Researcher: The target is a HicA family toxin from a type II toxin-antitoxin system in the Parcubacteria group, and the binder is an 82-residue miniprotein.

Target: MPEEDKIQRKELWRSLNNVRQGDWEKAGKRLGLDVFRYYGKGDHYVIRDPAYPDPSDYRGLITTVDKALNKISNQKIFKQILNCGIPEDNIWRALKMLK

Starting binder: MRRRRPGEKLTIEEAEELFEFLLSVRDFMGDEEEVRESARELLEMFGDFAEAVEELLRERGYSSEKAREVRRIVREVKRELQ

Structure prediction before any mutation:
């Protein structure tokens, strides 16, 4: 990876404080993941790996996306999606943070 | 993460989650600068984070080179914030 691109990716990582719950919902769908909304104690979304369609199969859970998000929580969500083997730049593009 | 009251201490499980996050940042970003920034933010959010990391390492036996590096970074950043 060129040095200029490494600097840009660090800037994107630091700018994750701007990402909202709805941005993650859209990104999850753009990435082909299963996205479910659960009502009740604050609206939250669950992002799941479609390879595990049974909602009780713990292996399918990628992350939860609460309404109250900050930079650290967004960075954790990003890493949880990355850990599924999805290419880093696909996640940035799904968030509309990279062209 | 549940809502926290002023002065509420991190549990060992919460400290582990946050420490594991710092380890993952170290692996992902490949440099110390981003780990330091994340550690600063955690120390600002949780006044007992450095103490919780020391307790975590004592109880759970993290012995890897990365764990020692992240521990050092947390200690250094805490000192800088004092």
């Amino acid at each position: 990876m060129p040095e200029e691109d490494k600097i840009q990716r660090k800037e994107l990582w630091r700018s994750l404080n701007n990402v909202r719950q709805g941005d993650w919902e859209k990104a999850g769908k753009r990435l082909g993941l299963d996205v479910f909304r659960y009502y009740g104690k604050g609206d939250h979304y669950v992002i799941r790996d479609p390879a595990y369609p049974d909602p009780s199969d713990y292996r399918g859970l990628i992350t939860t996306v609460d309404k109250a998000l900050n930079k650290i929580s967004n960075q954790k969500i990003f890493k949880q999606i990355l850990n599924c083997g999805i290419p880093e730049d696909n996640i940035w593009r799904a968030l509309k943070m990279l062209k | 993460m549940r809502r926290r009251r002023p002065g509420e201490k991190l549990t060992i499980e919460e400290a582990e989650e946050l420490f594991e996050f710092l380890l993952s940042v170290r692996d992902f970003m490949g440099d110390e600068e981003e780990v330091r920034e994340s550690a600063r933010e955690l120390l600002e959010m949780f006044g007992d984070f450095a103490e919780a990391v020391e307790e975590l390492l004592r109880e759970r036996g993290y012995s890897s080179e990365k764990a020692r590096e992240v521990r050092r970074i947390v200690r250094e950043v805490k000192r800088e914030l004092q």

What is the site like?

Modeller: It is mostly helical. The target's Trp13, Ile72, Phe78 and Leu82 offer nonpolar surface among basic residues, including Arg9, Lys10, Arg14, Lys71, Lys76 and Lys79. All structures and outcomes here are computed, with none tested by experiment.

Researcher: Each variant is compared with the working design, the best so far. Does leucine in place of the binder's Phe28 compromise binding?

Modeller: Yes, predicted binding is far weaker. From helix 1, Phe28 packs against the target's Trp13, Phe78, Lys79, Leu82 and Glu88. The variant has no reliable docked position, perhaps because leucine is too small to span that patch.

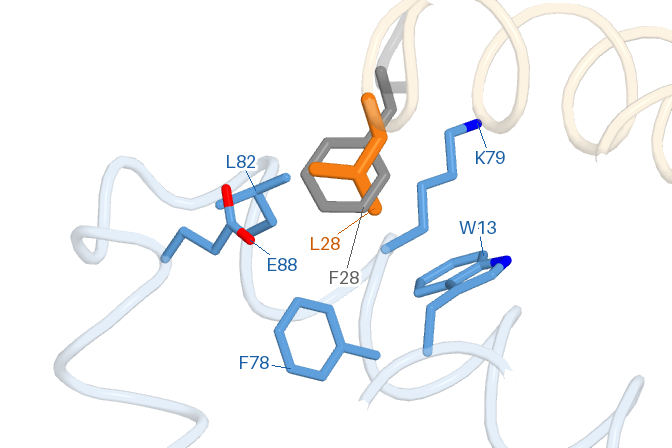
Leucine in place of Phe28 near Trp13, Phe78 and Leu82, with the old side chain gray, the new one orange and target residues blue. Only one of the repeated predictions is pictured each time, with dashes for its possible hydrogen bonds; the text follows the consensus of the predictions, so the two can differ.

Researcher: What's the verdict on tyrosine in place of Glu34 with methionine in place of Ser38, both in helix 2?

Modeller: Unfavorable, with much weaker binding predicted. Glu34 rests on the target's Trp13 and forms a salt bridge with Arg14, while Ser38 only grazes Ile72 and Gln75. The variant cannot be placed confidently, and either lost charge or added bulk could be responsible.

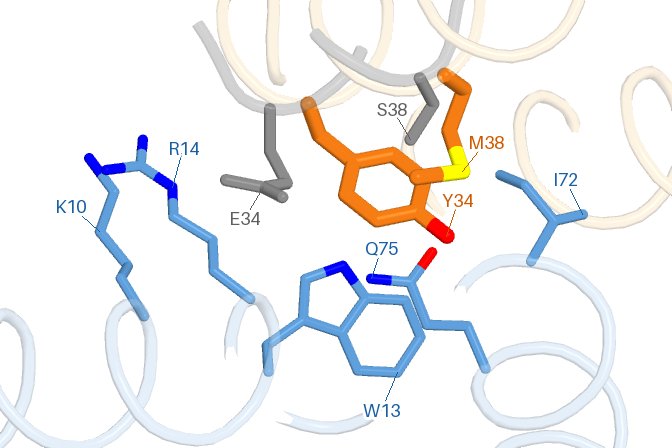
Tyrosine in place of Glu34 and methionine in place of Ser38, near the target's Trp13, Arg14 and Ile72.

Researcher: Is leucine in place of Phe21, with arginine in place of Glu33, beneficial?

Modeller: No, the pair is predicted to be very detrimental. Phe21, in helix 1, lies against the target's Trp13, Ile72, Gln75 and Lys76, and Glu33, in helix 2, pairs with Arg14. No dependable arrangement emerges, and the smaller side chain and reversed charge are both suspects.

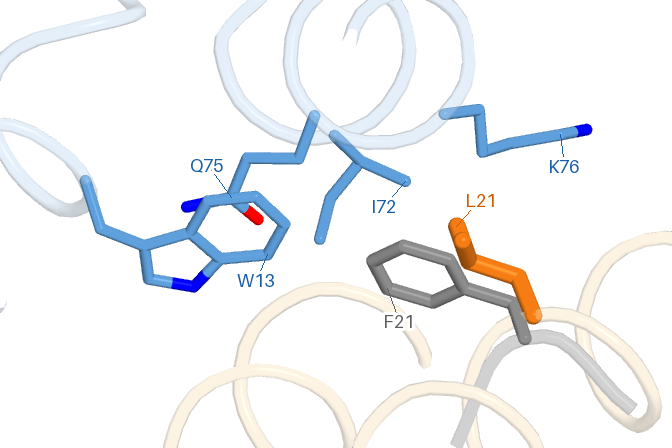
Leucine in place of Phe21, beside the target's Trp13 and Ile72.

Researcher: Does lysine in place of Glu34 weaken binding?

Modeller: Yes, severely in the prediction, leaving the docking uncertain. Lysine cannot form glutamate's salt bridge with the target's Arg14 and probably repels it. Both variants that remove this acid fare badly, suggesting that its charge matters.

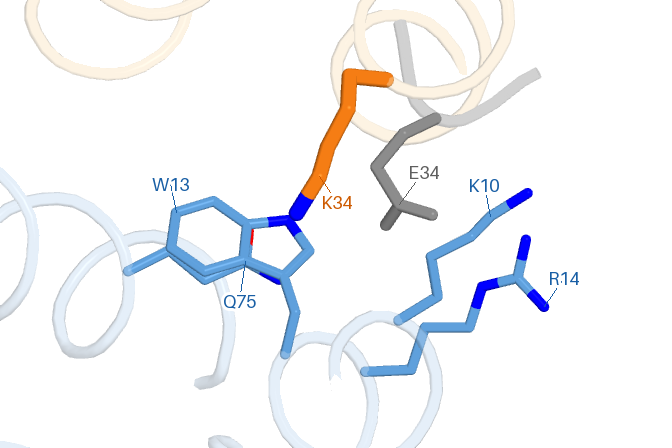
Lysine in place of Glu34, near the target's Trp13 and Arg14.

Researcher: How does tryptophan in place of Phe21 fare?

Modeller: Unfavorably, with weaker binding expected. It touches the same target residues as phenylalanine, but the binder's Phe28 loses the target's Glu88, and its Met29 loses Lys10. The larger ring may nudge helix 1 out of position.

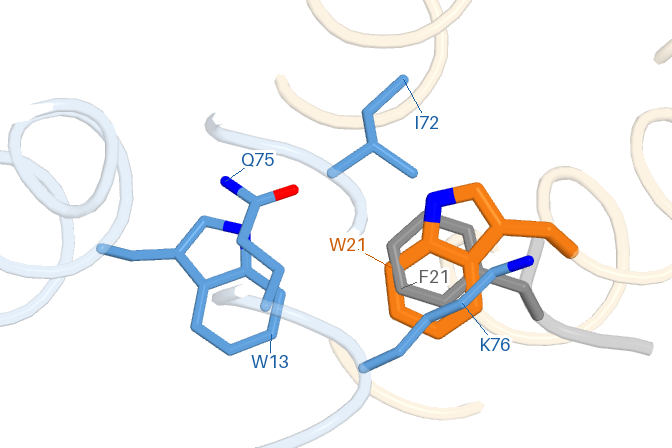
Tryptophan in place of Phe21, among the target's Trp13, Ile72, Gln75 and Lys76.

Researcher: Does aspartate in place of Glu17, with methionine in place of Asp31, help?

Modeller: No, the model ranks it far lower and finds no convincing complex. Glu17, in helix 1, forms a salt bridge with the target's Lys76, as the loop residue Asp31 does with Lys10. Aspartate may fall short and methionine has no charge, but their effects cannot be separated.

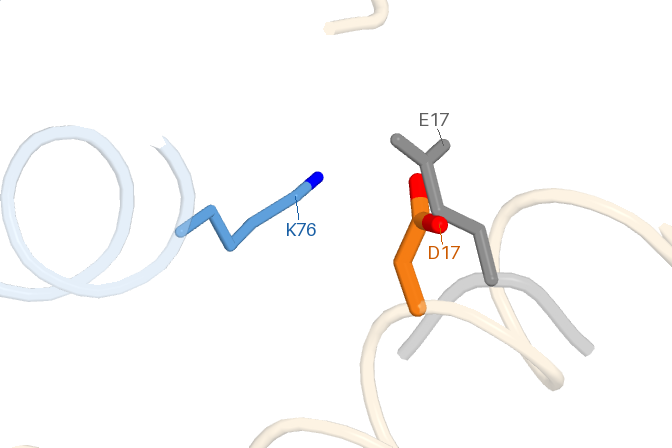
Aspartate in place of Glu17, near the target's Lys76.

Researcher: Is binding compromised by leucine in place of Met1 with threonine in place of Glu17?

Modeller: Yes, greatly, according to the prediction, and the binder's placement becomes unclear. Met1, in the terminal loop, only brushes the target's Asp66. Losing Glu17's bridge to Lys76 seems the likelier cause, though neither substitution is isolated.

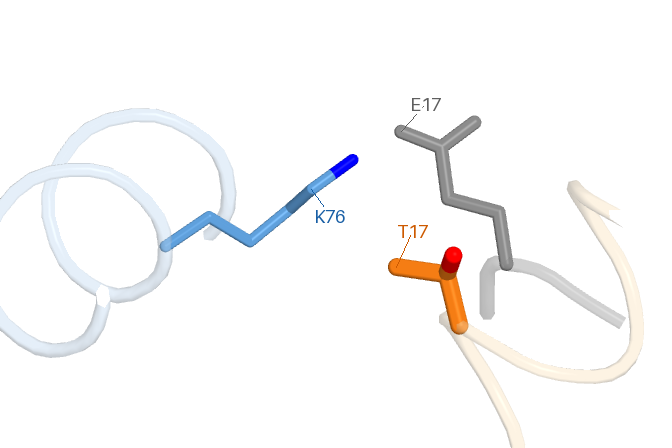
Threonine in place of Glu17, near the target's Lys76.

Researcher: What's the verdict on aspartate in place of Glu33?

Modeller: Indifferent: predicted binding hardly changes, and the working design stays. The shorter acid loses the bridge to the target's Arg14 and makes no lasting contact, so that bridge appears dispensable.

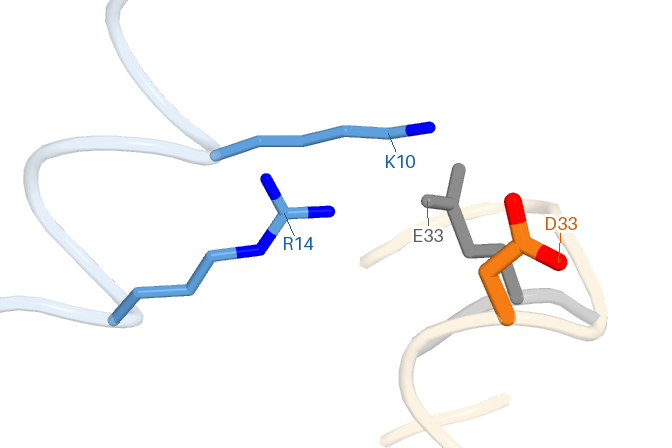
Aspartate in place of Glu33, near the target's Lys10 and Arg14.

Researcher: Can phenylalanine in place of Val25 be called beneficial?

Modeller: No, its computed effect is strongly detrimental. Val25, in helix 1, just reaches the target's Trp13. The variant has no trustworthy binding position, possibly because the gap cannot hold a ring.

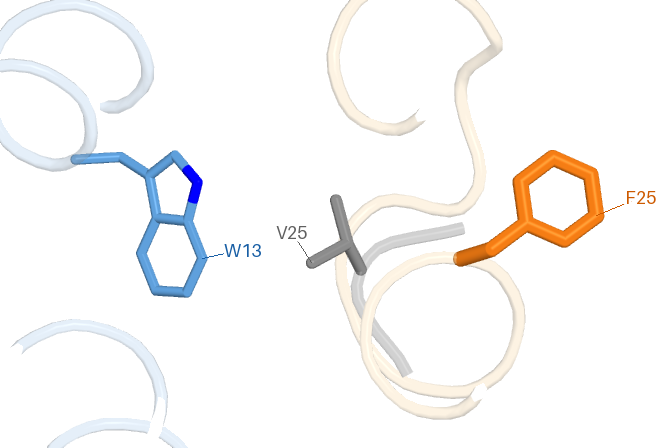
Phenylalanine in place of Val25, beside the target's Trp13.

Researcher: Does leucine in place of Phe21, with alanine in place of Glu41, compromise binding?

Modeller: Yes, a large loss is predicted, with docking unresolved. Glu41, in helix 2, packs against the target's Lys71 and pairs with its charge. Alanine gives up that charge while leucine gives up the ring, so either could matter.

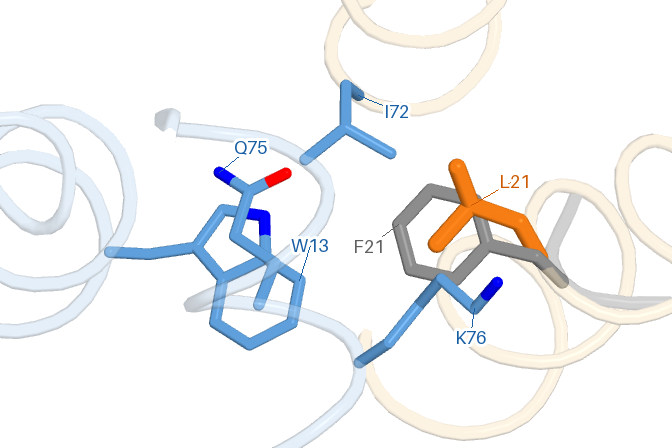
Leucine in place of Phe21, near the target's Ile72 and Gln75.

Researcher: What's the verdict on leucine in place of Phe21 with glutamine in place of Glu41?

Modeller: Unfavorable, with far weaker binding expected and no settled placement. Glutamine keeps glutamate's length but cannot form its salt bridge with the target's Lys71. Leucine at 21 is common to several poor variants, though never on its own.

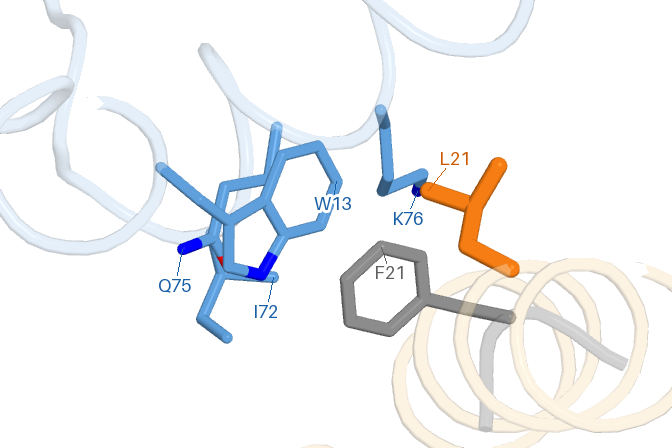
Leucine in place of Phe21, near the target's Trp13 and Lys76.

Researcher: Is phenylalanine in place of Met29, with aspartate in place of Glu41, beneficial?

Modeller: Yes, predicted binding improves, and this becomes the working design. In helix 1, Phe29 keeps methionine's contacts with the target's Lys10 and Trp13 and adds Arg9. Asp41 retains the Lys71 salt bridge but packs against Ile72 instead. The binder's Glu34 gains Lys10, and its Leu42 replaces Met45 against Ile72. Broader packing may explain the gain, but neither substitution can take sole credit.

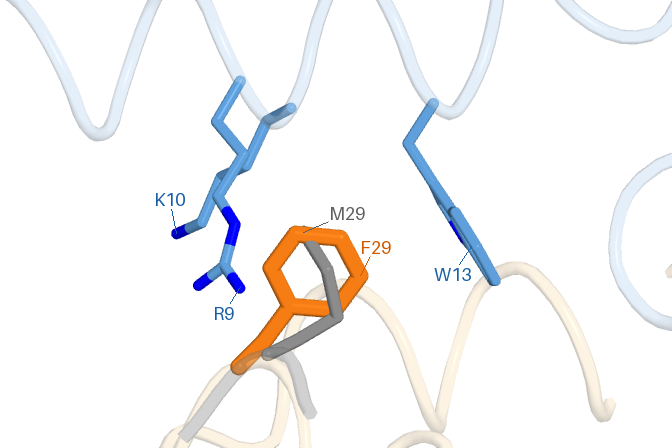
Phenylalanine in place of Met29, beside the target's Arg9, Lys10 and Trp13.

Researcher: Does arginine in place of Asp31 compromise binding?

Modeller: Yes, the modelled loss is large, and no credible complex forms. The loop's acid pairs with the target's Lys10, which arginine would probably repel.

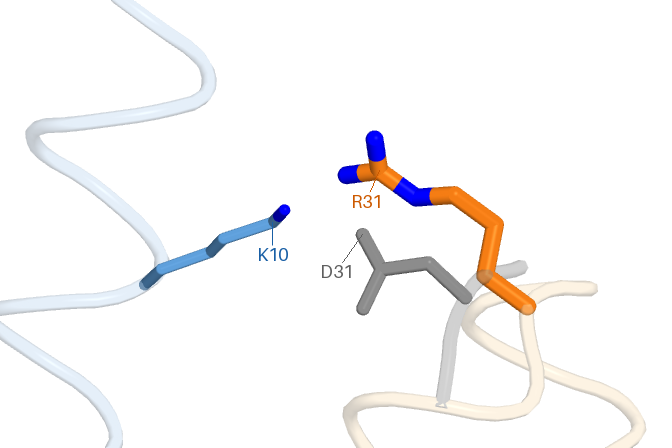
Arginine in place of Asp31, near the target's Lys10.

Researcher: What's the verdict on isoleucine in place of Phe21?

Modeller: Unfavorable, with binding predicted to fall sharply and the docking in doubt. In the working design, Phe21 covers the target's Ile72, Gln75 and Lys76. Given tryptophan's result too, this spot seems to need a flat ring of about phenylalanine's size.

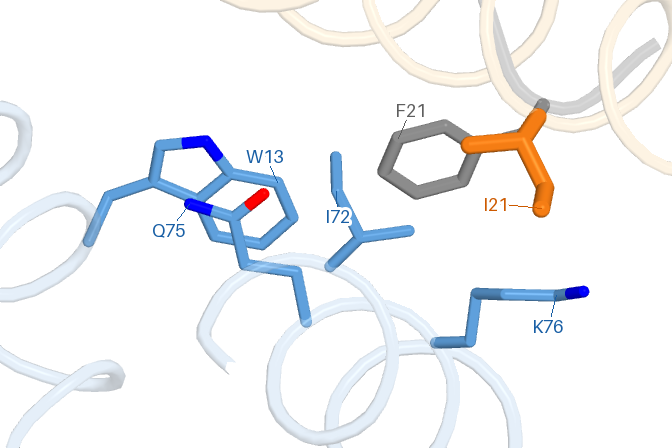
Isoleucine in place of Phe21, near the target's Ile72, Gln75 and Lys76.

Researcher: Does tryptophan in place of Phe28 benefit binding?

Modeller: Yes, stronger binding is predicted, and it joins the working design. Phe28 by now has a backbone hydrogen bond to the target's Arg9 and packs against Arg9, Trp13, Lys79, Leu82 and Glu88. Tryptophan keeps all this and regains Phe78, while the binder's Met45 returns to Ile72. Together with leucine's result, this suggests a patch that rewards a broad aromatic surface.

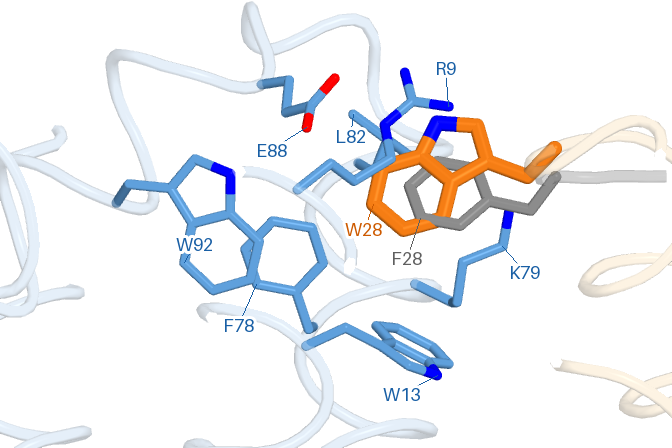
Tryptophan in place of Phe28, among the target's Arg9, Trp13, Phe78 and Leu82.

Researcher: Does arginine in place of Glu17 weaken binding?

Modeller: Yes, by a wide margin in the prediction, with no reliable placement. Glu17 lies against the target's Lys76 and bridges to it, whereas arginine brings like charges together. The aspartate and threonine variants also fit a need for a long acid, though each carries another substitution.

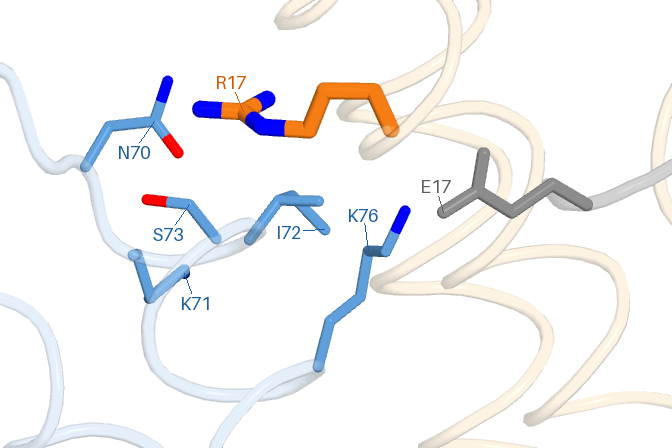
Arginine in place of Glu17, near the target's Lys76.

Researcher: What's the verdict on glutamine in place of Leu18?

Modeller: Favorable: predicted binding strengthens, and the substitution is kept. Leu18, in helix 1, scarcely meets the target's Lys76, whereas glutamine hydrogen-bonds to it. An amide probably suits that charged group better than a hydrocarbon does.

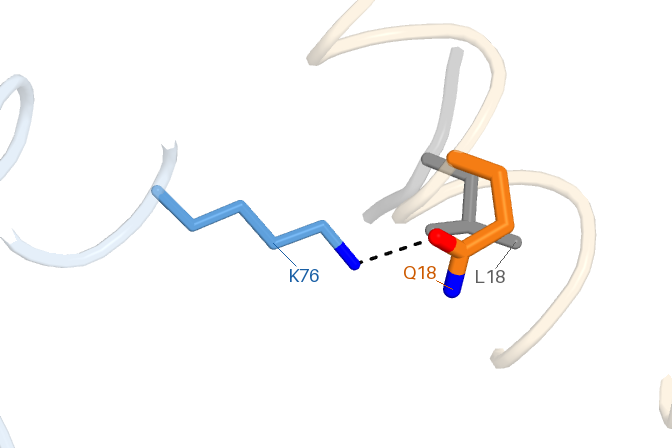
Glutamine in place of Leu18, beside the target's Lys76.

Researcher: Which design is best overall?

Modeller: The one carrying Gln18, Trp28, Phe29 and Asp41. It is predicted to bind far better than the start, with a confidently modelled interface.

Final binder: MRRRRPGEKLTIEEAEEQFEFLLSVRDWFGDEEEVRESARDLLEMFGDFAEAVEELLRERGYSSEKAREVRRIVREVKRELQ

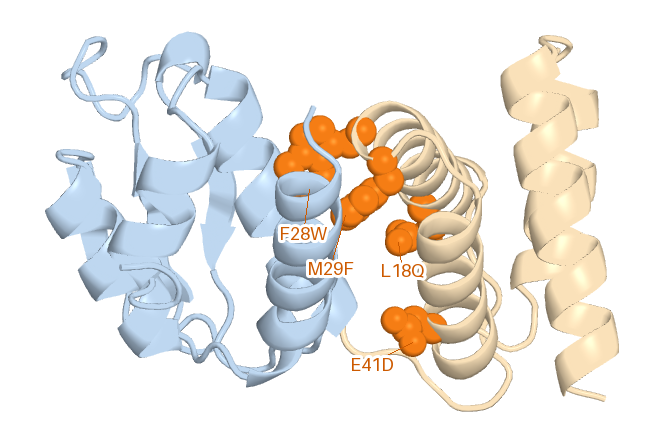
The final complex, with the target pale blue, the binder pale orange and side chains that differ from the start as orange spheres.

Researcher: What does this target want from a binder?

Modeller: The predictions favor aromatic side chains on helix 1 around the target's Trp13: phenylalanine at 21, tryptophan at 28 reaching Phe78 and Leu82, and phenylalanine at 29, whose support is shared with Asp41. The binder's Leu42 and Met45 add nonpolar cover for the target's Ile72.

Around that core, they favor partners for the target's positive charges: Glu17 and Gln18 for Lys76, Asp31 for Lys10, Glu34 for Arg14 and Asp41 for Lys71. Position 33 accepts either acid. They argue against positive charge at 17, 31 or 34, aliphatic replacements at 21 or 28, tryptophan at 21 and a bulky ring at 25.